Side-chain replacements in a minibinder for a bacterial winged helix-turn-helix regulator

The starting design is a 94-residue, four-helix minibinder with no reliably modelled position on its target, a bacterial winged helix-turn-helix transcriptional regulator. All structures and binding outcomes here come from computation, not measurement. Each trial alters the binder and is compared with the reference, the best design so far.

Target: MAEKKKAVTEKEAATTCACQKVRMAARAVTRAYDRALRPSGLRSTQFSILVAASVAEGIPLHRLAEILGLERTSLTRNLAAIEREGLIQVTSVDGRTRSVLLTPVGSARLKQALPLWAQAQQTLRARVGEKDWPILDHSLAKLKEVA

Starting design: SANAIFVDFANAILFIALEFPISEEVFEELKGLTRRRVRAARAGRVRDAERAGRDLAREFLRILRKDLSEEQLREVRRKQEKAFRKMLRRLRRQ

In silico complex, binder last:
Amino acid sequence: MAEKKKAVTEKEAATTCACQKVRMAARAVTRAYDRALRPSGLRSTQFSILVAASVAEGIPLHRLAEILGLERTSLTRNLAAIEREGLIQVTSVDGRTRSVLLTPVGSARLKQALPLWAQAQQTLRARVGEKDWPILDHSLAKLKEVA
Amino acid sequence: SANAIFVDFANAILFIALEFPISEEVFEELKGLTRRRVRAARAGRVRDAERAGRDLAREFLRILRKDLSEEQLREVRRKQEKAFRKMLRRLRRQ
């Protein structure tokens, strides 16, 4: 009881670090969504790229990186794979900014993937619990604002 | 350019939907609105980018009012105005 008063310990850091817990949870959830999406041929990050591109008339790379929480170089690697498959097109909108456009083939692939994503989403909600889901969702929104 | 301004509003739809629960109807209405503006800009039919951007901003908020509270609308307006001023400064430096 005396120790809690003044100093943090290595044991406390190892067992309560929010950064470590968030990183471990993100990895586990990503793997679960990757498995669910596998029949579509898309990984979770690629699915998210196609979704973002489907909403906009050319989403700039910096905005896409922001939405996905990716470094620009990681985004570029992910884009190369799906551009090679003809799912997106990377273009220069006004000579300065590169943007991502969804192709008709990409749109069709996204439509195939949506039911798989919905199943993954439903499974995750069930594991968290419907009562706890809004609490998790709210907390994640707060965590995004720390940065 | 008017195109850059309108594309920024289109991209904002996703950010707004991530922060606030907007209906499918409002989401699709915003998408349709921004698509029409982008197409007009790309076809060279927009003469005054600043005025067109302000008009789009107004209509964007009008549609959002269907689903968002006044407090939520103030937050969206604040972010849009900040982004819009940034883009106007870049256009003026050119």

Trial 1. V7S+N11E+F15W+F27M is predicted to bind worse than the starting design. Three replacements lie in helix 1 and the last in helix 2. Neither design docks convincingly, so contacts cannot explain the decline.

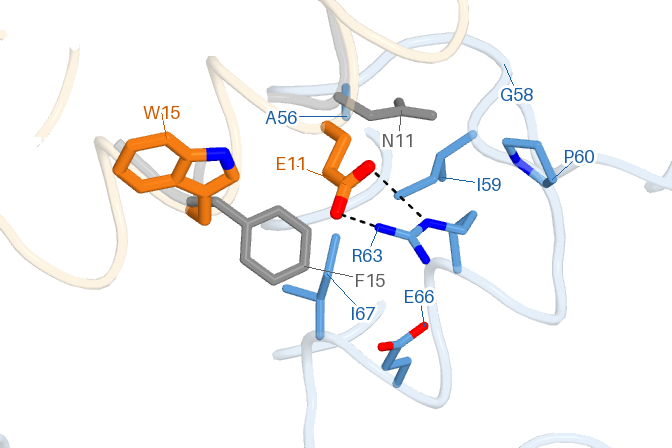
N11E and F15W near target Ala56, Ile59, Pro60, Arg63 and Ile67, with old side chains gray, new ones orange and target residues blue. In every panel, a dashed line is a polar contact in that particular model; the text follows the consensus of the predictions, so the two can differ.

Trial 2. A4I+D8E+L14V+F27Q, in the same two helices, is also inferior by the score. The binder's placement stays uncertain, and the starting design remains the reference.

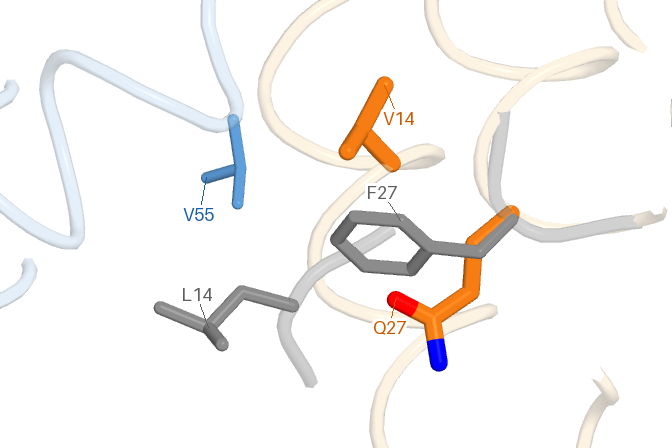
L14V and F27Q near target Val55, with the old binder overlaid on the new pose.

Trial 3. N11Y is predicted to bind far better and becomes the reference. The binder now has a defined pose, with Tyr11 of helix 1 lying against target Ala56, Ile59, Pro60 and Arg63 and hydrogen-bonding to the Glu57 backbone. The broad ring probably anchors the helix by covering a largely nonpolar patch that the small, polar asparagine cannot.

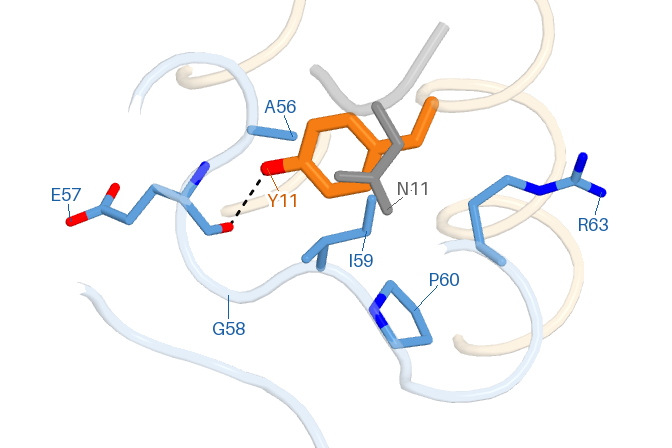
N11Y with target Ala56, Glu57, Gly58, Ile59, Pro60 and Arg63.

Trial 4. D8N+R39S is far inferior by the score and leaves no dependable pose. In the reference, binder Asp8 hydrogen-bonds to target His62 and forms a salt bridge with Arg63, while Arg39 in helix 2 pairs with target Glu57. Both charges are removed together, so either loss could be responsible.

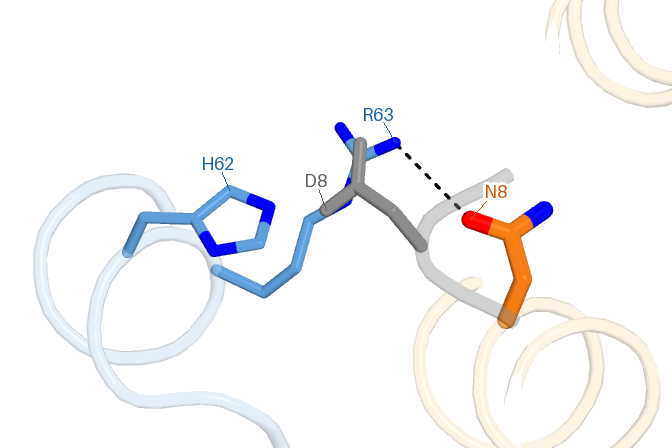
D8N with target His62 and Arg63.

Trial 5. A4E+K66R is predicted to bind better, and both replacements are carried forward. Binder Ala4 only grazes target Thr97, whereas the longer Glu4 rests against both Val93 and Thr97. Position 66, in helix 3, holds no stable contact before or after. Elsewhere, binder Arg42 gains packing against target Val93, and Arg35 loses its salt bridge to target Glu57. Added reach at position 4 is a plausible cause, though untested alone.

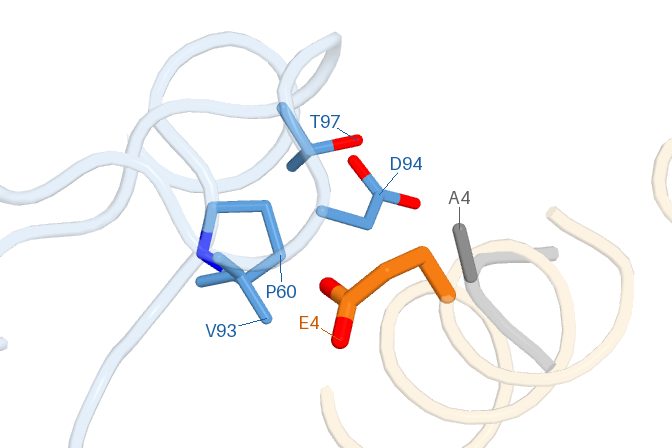
A4E with target Pro60, Val93, Asp94 and Thr97.

Trial 6. With D8A+L18K, predicted binding is far worse. Ala8 keeps none of the aspartate's contacts with target His62 and Arg63. Binder Leu18 skims target Val55, and its lysine replacement hydrogen-bonds to the Ile67 backbone. The pose shifts, and binder Ser1 and Glu4 lose their hold on target Val93, Asp94 and Thr97.

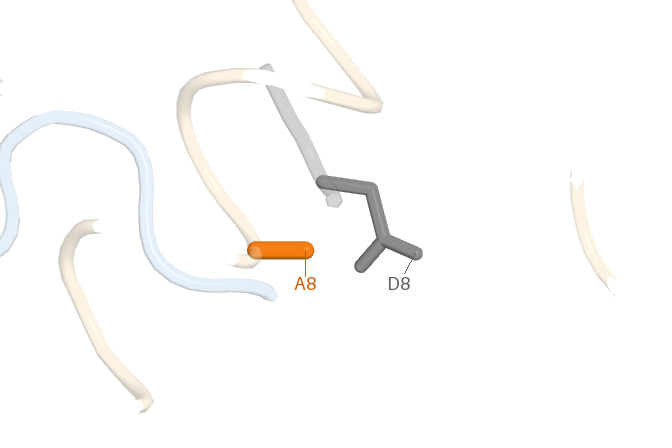
D8A, with the old binder overlaid on the new pose and no target residue near enough to draw.

Trial 7. D8L alone is far inferior by the score. Leucine makes no lasting contact with target His62 or Arg63, the binder moves, and its Tyr11 parts from target Ala56 and the Glu57 backbone. This isolates position 8 and suggests that nonpolar bulk cannot substitute for a carboxylate facing these polar side chains.

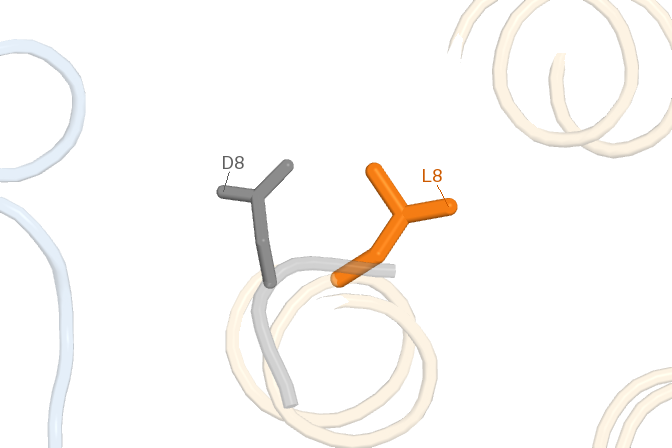
D8L, with the old binder superposed on the new pose and no target residue within drawing range.

Trial 8. Y11F is predicted to bind about as well as the reference, which is retained. Phenylalanine loses the hydrogen bond to the target Glu57 backbone but still covers Ala56, Ile59 and Pro60 and adds Gly58. Binder Arg35 regains its salt bridge to target Glu57. The ring therefore appears to matter more than the hydroxyl.

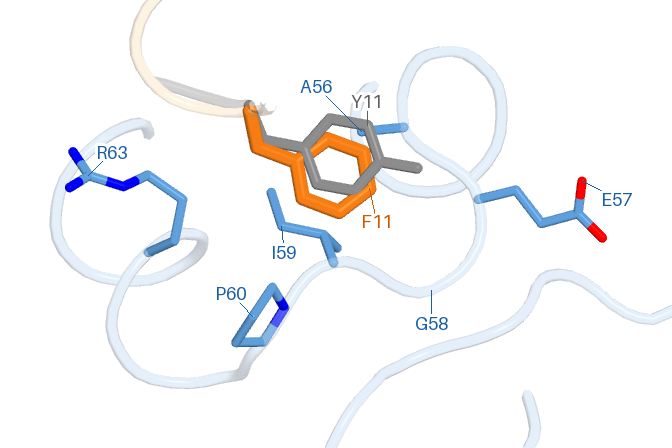
Y11F with target Ala56, Glu57, Gly58, Ile59, Pro60 and Arg63.

Trial 9. R90S is predicted to bind far worse. Arg90, in helix 4, only brushes target His62, and serine has no persistent contact. The pose changes, breaking the hydrogen bond from binder Ser1 to target Asp94 and the salt bridge from binder Arg78 to target Glu145. The arginine's own faint contact does not explain so large an effect.

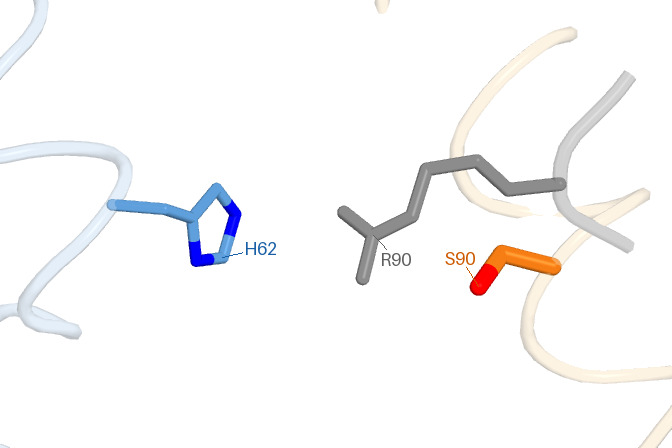
R90S with target His62.

Trial 10. By the score, V7W+R78N is inferior. Trp7 keeps the valine's packing on target Pro60, reaches Val93 and hydrogen-bonds to the Gly58 backbone. However, binder Glu4 loses Val93 and binder Arg42 loses its bond to Gly58, as though displaced by the large ring. In helix 4, Asn78 gives up the salt bridge to target Glu145. Crowding, the lost charge or both may outweigh the new contacts.

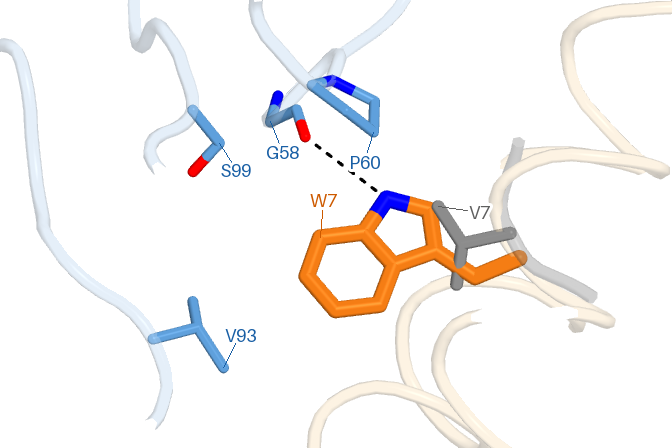
V7W with target Gly58, Pro60, Val93 and Ser99.

Trial 11. F15M is predicted to bind far worse. Phe15 in helix 1 spans target Ala52, Val55, Ala56 and Ile67, whereas methionine touches only Ile67. The salt bridge from binder Arg78 to target Glu145 also disappears. Both side chains are hydrophobic, so this patch seems to need the breadth and rigidity of the ring.

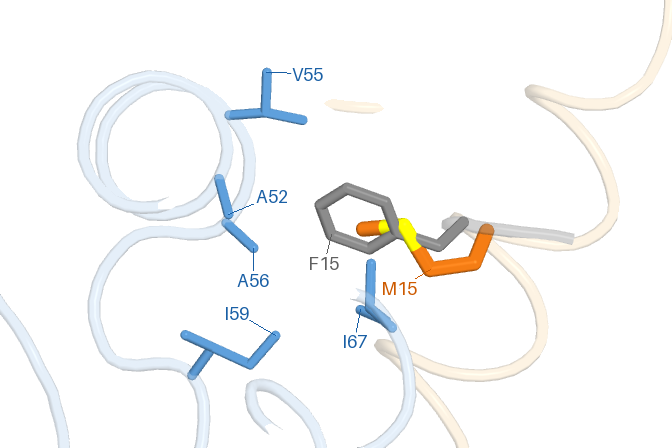
F15M with target Ala52, Val55, Ala56, Ile59 and Ile67.

Trial 12. E4M+D8S+Y11K+R35T ranks far inferior by the score, and the binder no longer settles in a defined position. The variant removes the Asp8 carboxylate and the Tyr11 ring, along with Glu4 and Arg35, which hydrogen-bonds to the backbone of target Ser54. The first two losses are likely causes, but the effects cannot be separated.

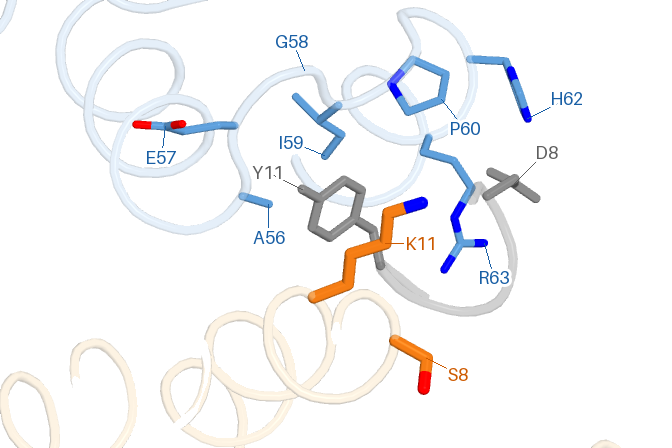
Y11K and D8S with target Ala56, Glu57, Ile59, Pro60, His62 and Arg63.

Trial 13. For E4D+L18F+R35Y+R39M, the prediction is far worse binding, with no trustworthy pose. It shortens the side chain resting on target Val93 and Thr97, enlarges the one near Val55, and removes the helix 2 arginines that engage Ser54 and Glu57. Binder Asp8, Tyr11 and Phe15 all remain, so they appear insufficient by themselves.

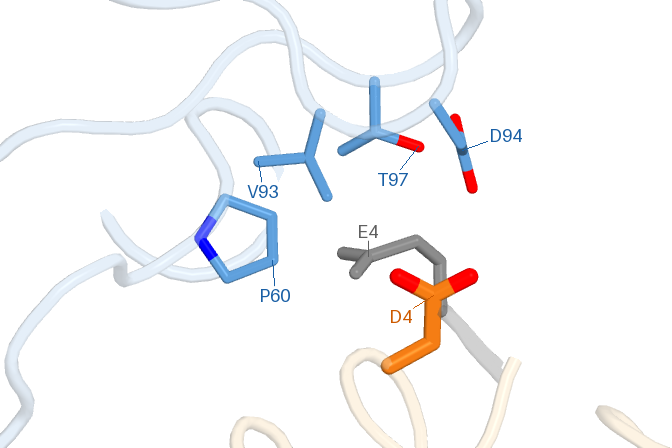
E4D with target Pro60, Val93, Asp94 and Thr97.

Trial 14. Y11R+E19Q is far inferior by the score, and the docking becomes uncertain. Binder Glu19 has only marginal contact with target Lys144, which makes the loss of Tyr11 the likelier cause. A flexible, charged arginine is probably a poor cover for target Ala56, Ile59 and Pro60, especially near the target's own Arg63.

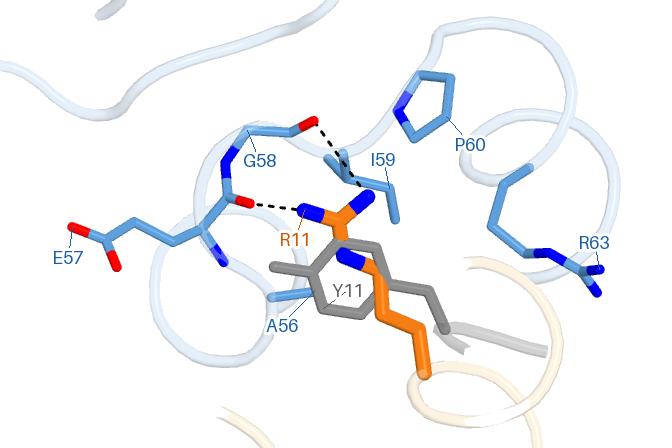
Y11R with target Ala56, Glu57, Gly58, Ile59, Pro60 and Arg63.

Trial 15. F9Y+E19D+A49P+E81R is predicted to bind better and becomes the reference. At position 19, the shorter aspartate turns a glancing contact with target Lys144 into a salt bridge. Positions 9, 49 and 81, in helices 1, 3 and 4, have no consistent target contact in either design. The new ion pair is the visible gain, but indirect effects of the other replacements cannot be excluded.

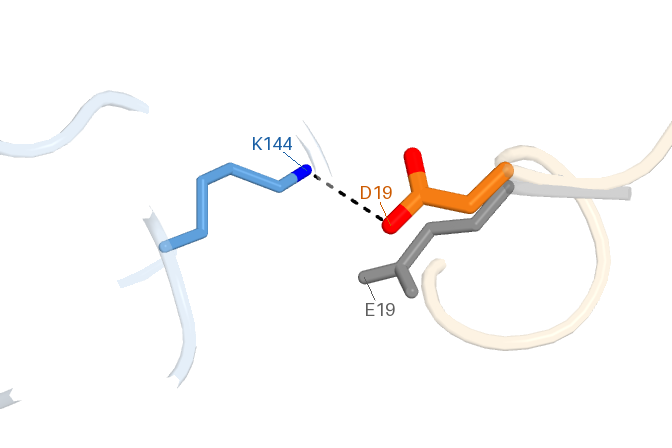
E19D with target Lys144.

The best design overall is that of trial 15, carrying A4E+F9Y+N11Y+E19D+A49P+K66R+E81R. It has a confidently modelled interface and is predicted to bind far better than the starting design.

Final design: SANEIFVDYAYAILFIALDFPISEEVFEELKGLTRRRVRAARAGRVRDPERAGRDLAREFLRILRRDLSEEQLREVRRKQRKAFRKMLRRLRRQ

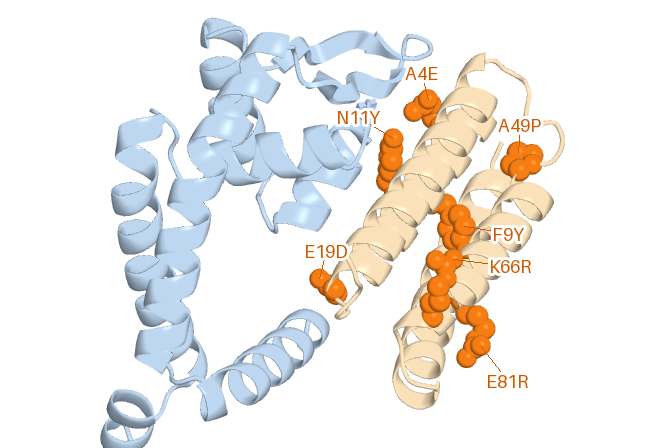
The final complex, with the target pale blue, the binder pale orange and side chains differing from the start as orange spheres.

The predictions favor an interface centered on three positions of binder helix 1. These are a tyrosine or phenylalanine at 11 over target Ala56, Ile59 and Pro60, a phenylalanine at 15 across Ala52, Val55, Ala56 and Ile67, and an aspartate at 8 against Arg63. Arg90 is also favored, for unclear reasons. Evidence from combined replacements gives weaker support to binder Glu4 on target Val93 and Thr97, and to three salt bridges: binder Asp19 with target Lys144, Arg39 with Glu57, and Arg78 with Glu145. The predictions disfavor neutralizing position 8, exchanging either ring for a flexible chain and, more tentatively, crowding position 7.